User: The target is a bacterial antitoxin Xre/MbcA/ParS-like toxin-binding domain-containing protein.

Target sequence: MQINHICCSELQLEHELNMFFNNDKAQLDEWLDTPIPRLNGQCPRALLFIEEGRSELLTVLQEMRFGETA

Starting nanobody, numbered sequentially along the chain: QVQLVETGGGLVQAGGSLRLSCAASGNISSIKAMGWFRQAPGKQRELVAAISSTGSITYADSVKGRFTISRDNTKGSVYLQMNSLKPEDTAVYYCAALLGYDLYVSEAYWGRGTQVTVSS

Structure prediction before any mutation:
């Protein structure tokens, strides 16, 4: 593991994704490539290129866990 | 490691078209997505279009219906057809690639950029 290449927000996002999908990489990859309405039809993978997108995706995951079920 | 080289930029009149190409070399089998970003002077870098290795596509709202992204999986190449260009599209356009989303980190790699200038 190369700690020098990991920032806190990237590590937190990776952790949250793995927890949400129960470490099922196939389900994670499928979800990352699925357009979703919360992102105006964008795929979650498109948010991973830059830090602002990664932060937005973390917010989406927290919404999915804690309150946006209705 | 991946290296990305953009081509196809230049000067064009408003209403014209350009086609950008990006060639990837190195560990291209690990690429999960490629895309185009742009940055105009004094502005933040913004997504233009992205395409995943499974074919899923995203466009910025400002370019929908005018720009088309495509890829050649066997060559690690991605293309951006830009039609109906406007002066507001003037920017440096960057090719980007995401290698594997894994247990540790998704790594984004960036090209040097190619200038697109749309004159009115």
């Amino acid at each position: 593991m190369q700690i020098n290449h990991i920032c806190c927000s990237e590590l937190q996002l990776e952790h949250e994704l793995n927890m949400f999908f129960n470490n099922d990489k196939a389900q994670l990859d499928e979800w990352l490539d699925t357009p979703i309405p919360r992102l105006n039809g964008q795929c979650p993978r498109a948010l991973l290129f830059i830090e602002e997108g990664r932060s937005e995706l973390l917010t989406v995951l927290q919404e999915m866990r804690f309150g946006e079920t209705a | 490691q991946v290296q990305l080289v953009e081509t196809g930029g230049g000067l064009v009149q408003a209403g014209g078209s350009l086609r950008l190409s990006c060639a990837a070399s190195g560990n291209i089998s690990s690429i999960k997505a490629m895309g185009w970003f742009r940055q105009a002077p004094g502005k933040q870098r913004e997504l233009v279009a992205a395409i995943s290795s499974t074919g899923s596509i995203t466009y910025a709202d400002s370019v929908k219906g005018r720009f088309t992204i495509s890829r050649d999986n066997t060559k690690g190449s991605v293309y951006l057809q830009m039609n109906s260009l406007k002066p507001e599209d003037t920017a440096v356009y960057y090719c980007a690639a995401l290698l594997g989303y894994d247990l540790y980190v998704s790594e984004a790699y960036w090209g040097r950029g190619t200038q697109v200038t749309v004159s009115s």

All structures and changes in binding here are computer predictions, not measurements.

The first mutant has isoleucine in place of the nanobody's Val105, a CDR3 residue resting against target Glu10. What happens?

Expert: Predicted affinity is essentially unchanged. Ile105 meets target Leu17 instead, apparently trading one contact for another, so the starting design remains the template.

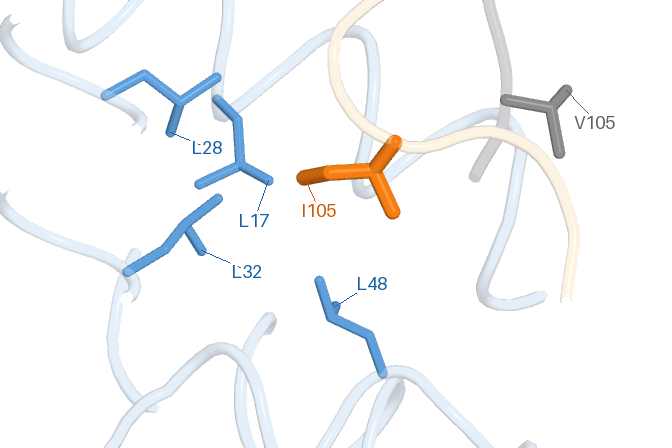
Isoleucine in place of Val105 near target Leu17 and Leu28, with the old side chain gray, the new one orange and target residues blue. Dashes in these pictures mark polar contacts in a single prediction; the discussion ignores those that don't recur across predictions.

User: What about serine in place of CDR3's Leu98, which lies against target Leu48 and Phe49?

Expert: Predicted affinity is much lower, and the complex cannot be reliably modelled. A small polar side chain probably leaves this hydrophobic patch poorly covered.

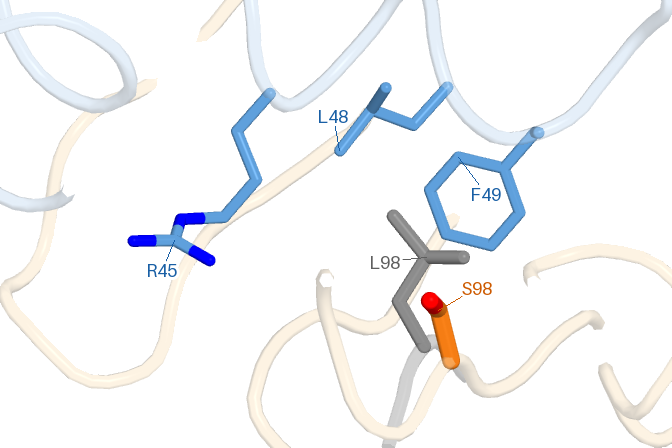
Serine in place of Leu98, beside target Leu48 and Phe49.

User: Next come asparagine in place of CDR1's Gly35 and tryptophan in place of CDR3's Leu103. The originals only graze target Phe49 and Glu14, respectively.

Expert: This pair has far lower predicted affinity and no dependable binding arrangement. Both substitutions add bulk, so either might crowd the interface.

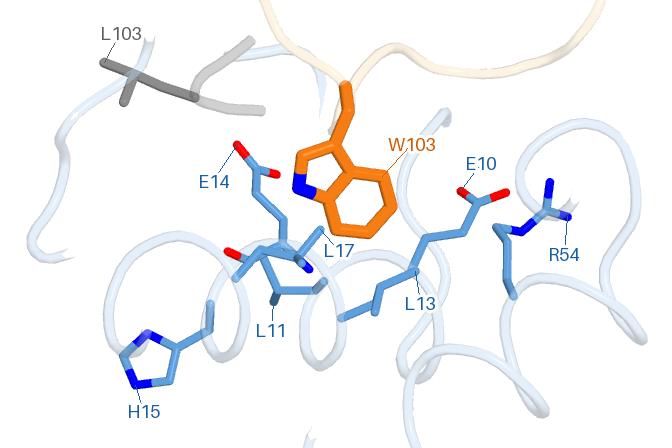
Tryptophan in place of Leu103, overlaid on the template's pose near target Glu14 and Leu17.

User: And leucine in place of Gly35, with alanine in place of Ser56? That CDR2 serine touches target Asp33 and hydrogen-bonds to its backbone.

Expert: Again predicted affinity is much lower, with the placement uncertain. Alanine lacks the hydroxyl for that bond, and position 35 may have little room, but neither effect is isolated.

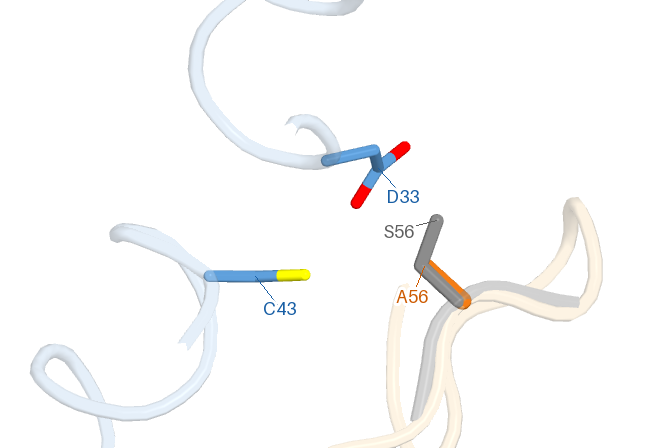
Alanine in place of Ser56, overlaid on the template's pose near target Asp33 and Cys43.

User: Suppose we put tryptophan in place of Leu98, against target Leu48 and Phe49, and lysine in place of CDR3's Ser106, which has no steady contact.

Expert: Predicted affinity is lower, and no trustworthy pose emerges. The large ring may fit poorly, though the added charge could also matter.

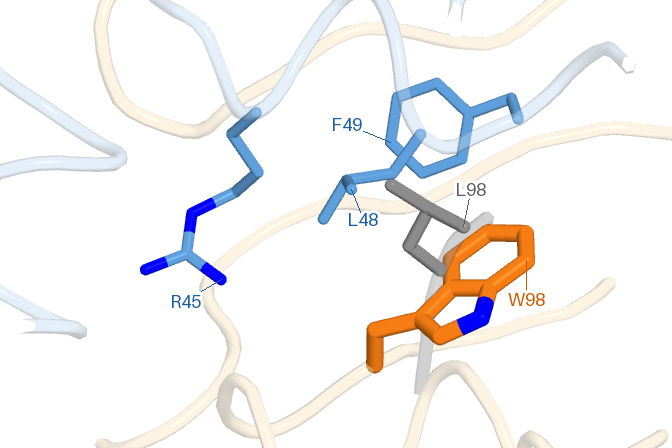
Tryptophan in place of Leu98, beside target Leu48 and Phe49.

User: How about phenylalanine in place of Leu98, with serine in place of Thr58? That CDR2 threonine touches target Gln42 and Ala46 and hydrogen-bonds to the Cys43 backbone.

Expert: The result is far lower predicted affinity, without a credible pose. Losing threonine's methyl group or reshaping position 98 could each loosen the fit.

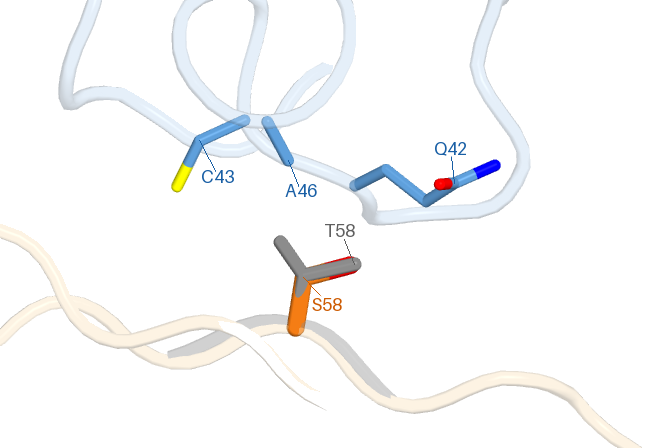
Serine in place of Thr58, overlaid on the template's pose near target Gln42, Cys43 and Ala46.

User: What does valine in place of Leu98 do alone, at that same hydrophobic patch?

Expert: Predicted affinity is much lower, and the docking is unresolved. Valine is nonpolar but shorter, so the four replacements together suggest that leucine's particular length and shape matter.

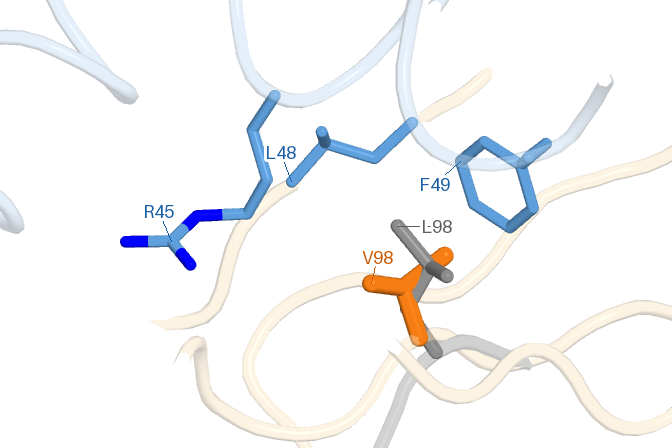
Valine in place of Leu98, beside target Leu48 and Phe49.

User: Now take tryptophan in place of Tyr104 and phenylalanine in place of Ala108, both in CDR3. The tyrosine brushes target Glu14, and the alanine sits against target Phe49.

Expert: Predicted affinity ends up far lower, with no reliable structure for the complex. Crowding by either larger side chain is plausible.

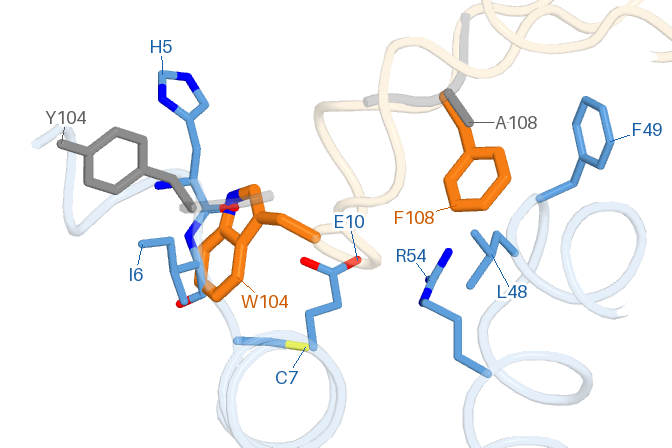
Tryptophan in place of Tyr104 and phenylalanine in place of Ala108, overlaid on the template's pose near target Glu10 and Phe49.

User: What if we put glutamate in place of both Ala108, next to target Phe49, and CDR1's Ala33, next to target Arg45?

Expert: That gives much lower predicted affinity and an uncertain pose. Glutamate might pair with arginine in principle, but long charged side chains probably suit these close-fitting sites poorly.

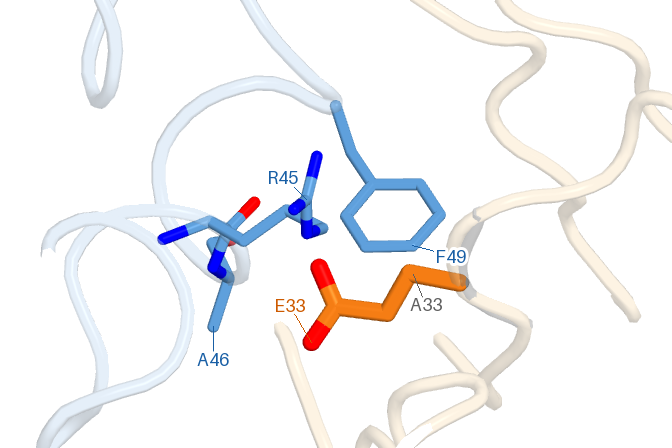
Glutamate in place of Ala33, overlaid on the template's pose near target Arg45 and Phe49.

User: And arginine in place of Tyr104, with its light touch on target Glu14?

Expert: Predicted affinity is higher, and this mutant becomes the template. Arg104 lies along target Glu10, Leu11 and Glu14 and forms a salt bridge with Glu14, so a long, positive side chain seems to suit this acidic helix.

The pose also shifts. The nanobody's framework Leu47 gains contact with target Phe49 and Ile50, while its Thr54 and Ser56 lose their hydrogen bonds to target Asp33. Its Lys32 also ends up near the like charge of target Arg45.

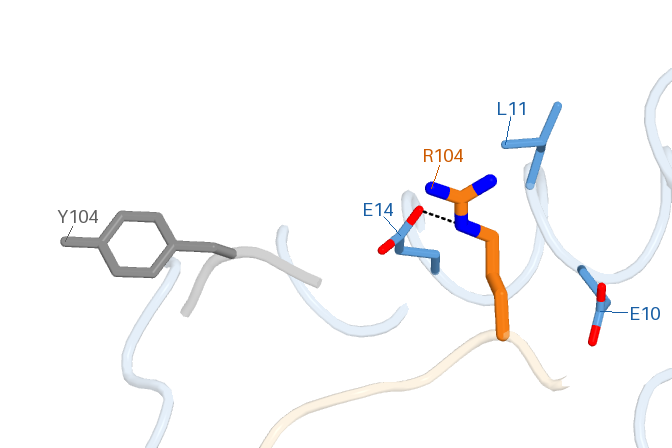
Arginine in place of Tyr104, with the old binder overlaid on the new pose, beside target Glu10, Leu11 and Glu14.

User: In CDR2, consider threonine in place of Ser52 and valine in place of Thr54. The serine skims target Arg45, and the threonine rests on target Asp33.

Expert: This pair has higher predicted affinity, and both substitutions join Arg104 in the template. Thr52 fits against target Arg45 and Ala46, and Val54 keeps the Asp33 contact. The nanobody's Thr58 swaps a hydrogen bond to target Ala46's backbone for packing against that residue. An extra methyl at 52 may fill a gap, and the hydroxyl at 54 may have become dispensable, but their contributions cannot be separated.

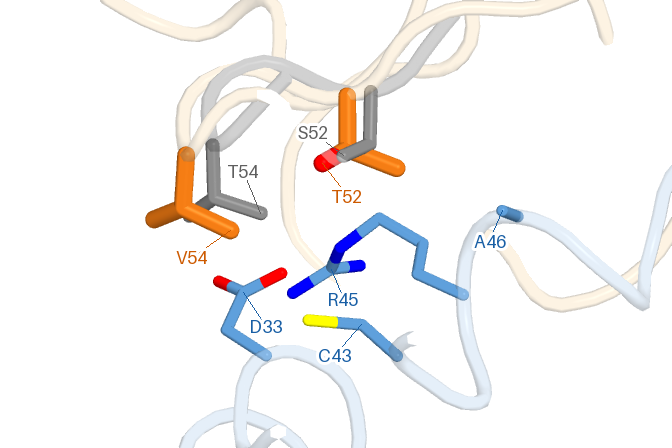
Threonine in place of Ser52 and valine in place of Thr54, near target Asp33, Arg45 and Ala46.

User: Next is isoleucine in place of both Ser56 and Val105. Ser56 now hydrogen-bonds to target Cys43's backbone, while Val105 touches target Phe49 and bonds through its own backbone to target Glu10.

Expert: Predicted affinity is far lower. Ile105 keeps both interactions, whereas Ile56 touches target Gln42 and Cys43 without the hydrogen bond. That loss is a likely contributor.

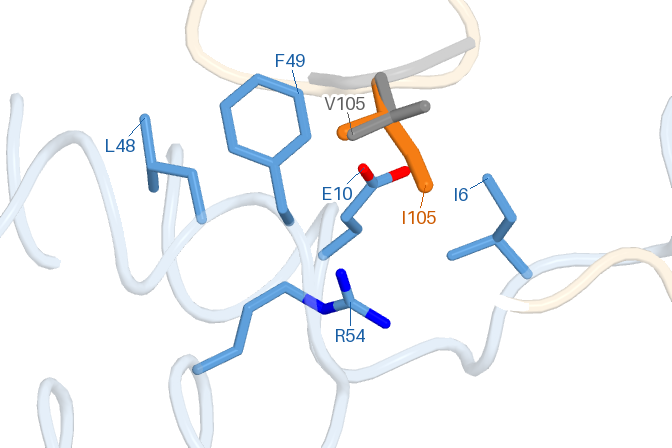
Isoleucine in place of Val105, near target Glu10 and Phe49.

User: What about isoleucine in place of Val105 again, with aspartate in place of Leu103? That leucine now nestles against target Glu14, Leu17 and Leu28.

Expert: Here predicted affinity is lower. Asp103 makes no steady contact, Ile105 takes over its partners in a shifted pose, and the nanobody's Lys32 loses its salt bridge to target Asp29. A negative charge probably suits neither the leucines nor the glutamate.

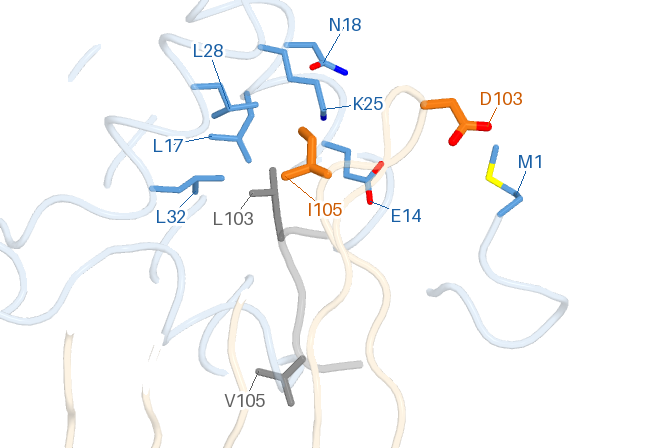
Aspartate in place of Leu103 and isoleucine in place of Val105, with the old binder overlaid on the new pose, near target Glu14, Leu17 and Leu28.

User: And threonine in place of Val54, against target Asp33, plus aspartate in place of CDR3's Tyr101, against target Lys25 and Asp29?

Expert: The mutant's predicted affinity is lower. Thr54 keeps its contact, but Asp101 holds neither partner, perhaps being too short and repelled by target Asp29.

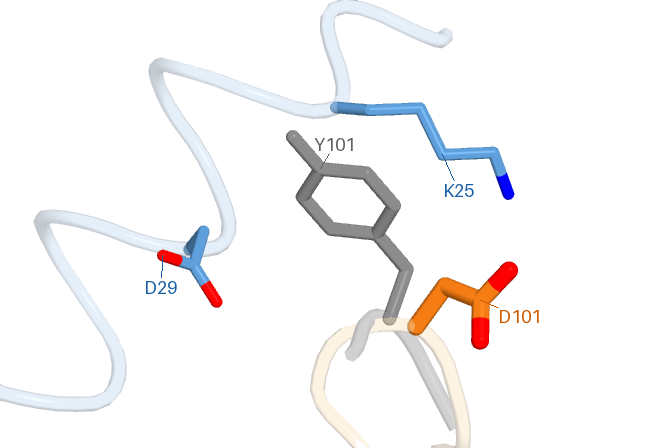
Aspartate in place of Tyr101, near target Lys25 and Asp29.

User: Take isoleucine in place of Ser56, the partner of target Cys43, and serine in place of Thr58, which leans on target Ala46.

Expert: Much lower predicted affinity follows. Ile56 touches target Pro35, Gln42 and Cys43 but lacks the hydrogen bond, and Ser58 only grazes Gln42. The nanobody's Ile57 and Ser106 also lose hydrogen bonds to target Gln42 and Glu10, respectively, suggesting a wider disturbance.

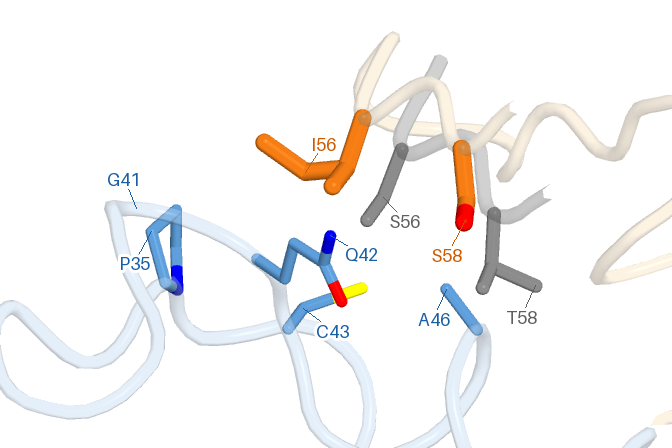
Isoleucine in place of Ser56 and serine in place of Thr58, near target Gln42, Cys43 and Ala46.

User: How does serine in place of Thr58, beside target Ala46, fare alone?

Expert: Predicted affinity is lower, though less so than with Ile56 included, implying that each carries a cost. Ser58 still touches target Ala46 and even hydrogen-bonds to its backbone, while the nanobody's Leu103 loses target Leu17. The local contacts do not readily explain the decline.

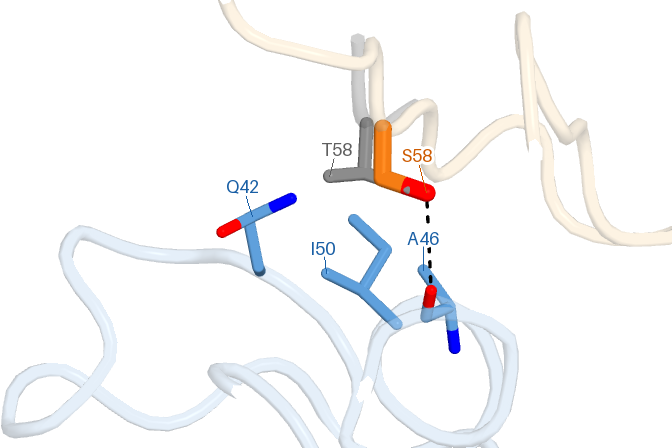
Serine in place of Thr58, near target Gln42 and Ala46.

User: What about leucine in place of Thr52, against target Arg45 and Ala46, with isoleucine in place of Val105, by target Glu10 and Phe49?

Expert: Predicted affinity comes out far lower. Ile105 preserves its contacts and Leu52 additionally reaches target Cys43, but the nanobody's Ser56 and Ile57 lose their hydrogen bonds. Leucine may be wedging CDR2 out of position.

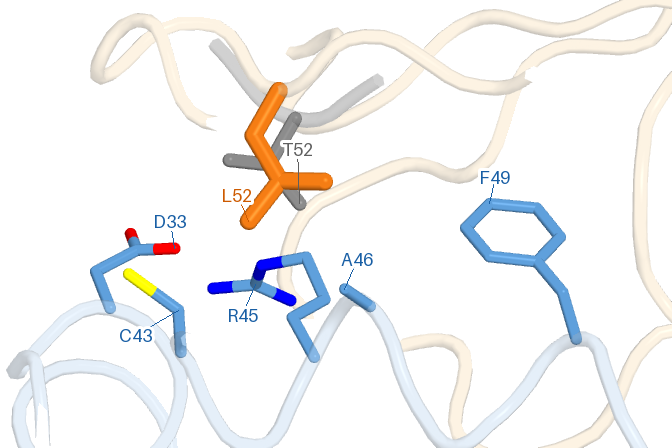
Leucine in place of Thr52, near target Cys43, Arg45 and Ala46.

User: Consider tryptophan in place of CDR1's Met34, which hardly reaches target Phe49, and aspartate in place of Arg104, salt-bridged to target Glu14.

Expert: For this pair, predicted affinity is much lower. Trp34 remains marginal, and Asp104 has no stable contact. Repulsion from the target's glutamates is likely, although tryptophan could also disturb the nanobody's fold.

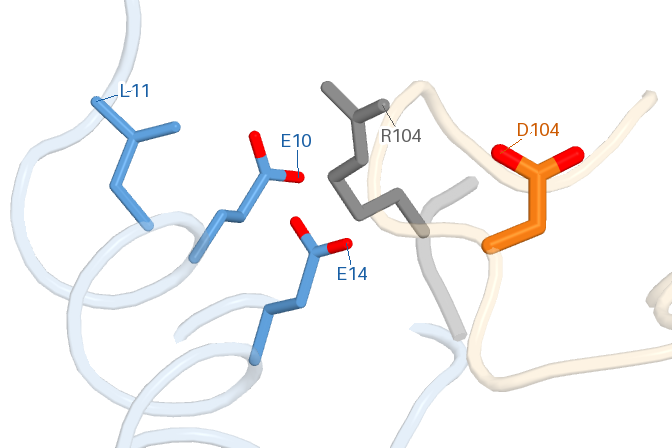
Aspartate in place of Arg104, near target Glu10, Leu11 and Glu14.

User: And threonine in place of Ala33, now against target Arg45 and Phe49, with aspartate in place of CDR3's Glu107, which has no steady contact?

Expert: Predicted affinity is far lower. Asp107 stays unengaged, Thr33 loses target Arg45, and the nanobody's framework Phe37 loses target Phe49. Despite new hydrogen bonds elsewhere, the extra bulk at 33 may spoil the fit.

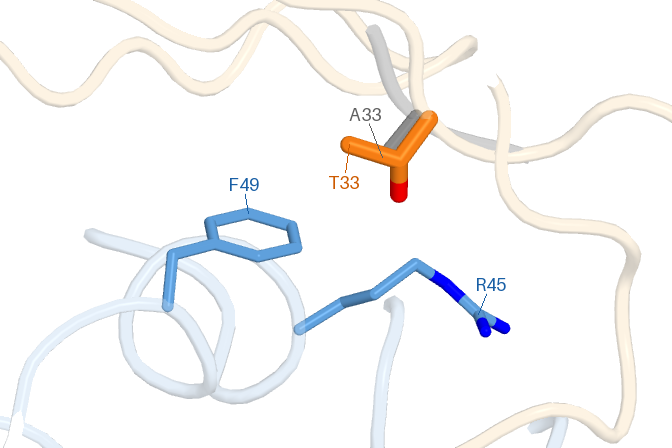
Threonine in place of Ala33, near target Arg45 and Phe49.

User: Which design is best overall?

Expert: The template carrying Thr52, Val54 and Arg104. Its predicted affinity is much higher than the starting design's, and its modelled interface is moderately confident.

Final sequence: QVQLVETGGGLVQAGGSLRLSCAASGNISSIKAMGWFRQAPGKQRELVAAITSVGSITYADSVKGRFTISRDNTKGSVYLQMNSLKPEDTAVYYCAALLGYDLRVSEAYWGRGTQVTVSS

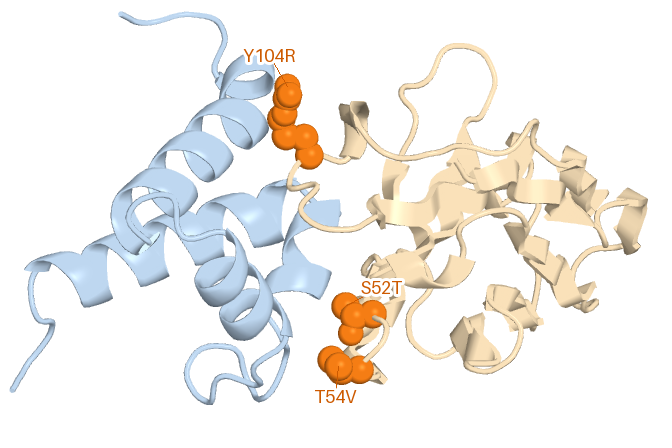
The final complex, with the target pale blue, the nanobody pale orange and side chains differing from the start as orange spheres.

User: What does this target want from a binder?

Expert: The predictions favor a close-fitting nonpolar surface around target Phe49, formed by the nanobody's Ala33, Phe37, Leu47, Ala50, Leu98 and Val105. Position 98 appears to need leucine in particular.

They also favor arginine at 104 facing target Glu10 and Glu14, leucine at 103 against target Leu17 and Leu28, and tyrosine at 101 across target Lys25 and Asp29, the latter also paired with the nanobody's Lys32. In CDR2, compact side chains do best: threonine at 52 and 58 by target Ala46, valine at 54 by target Asp33, and serine at 56 bonding to target Cys43's backbone.

They argue against aspartate at 101, 103 or 104 and added bulk at 33, 35, 56 or 108, or beyond threonine at 52, though these warnings all rest on paired substitutions.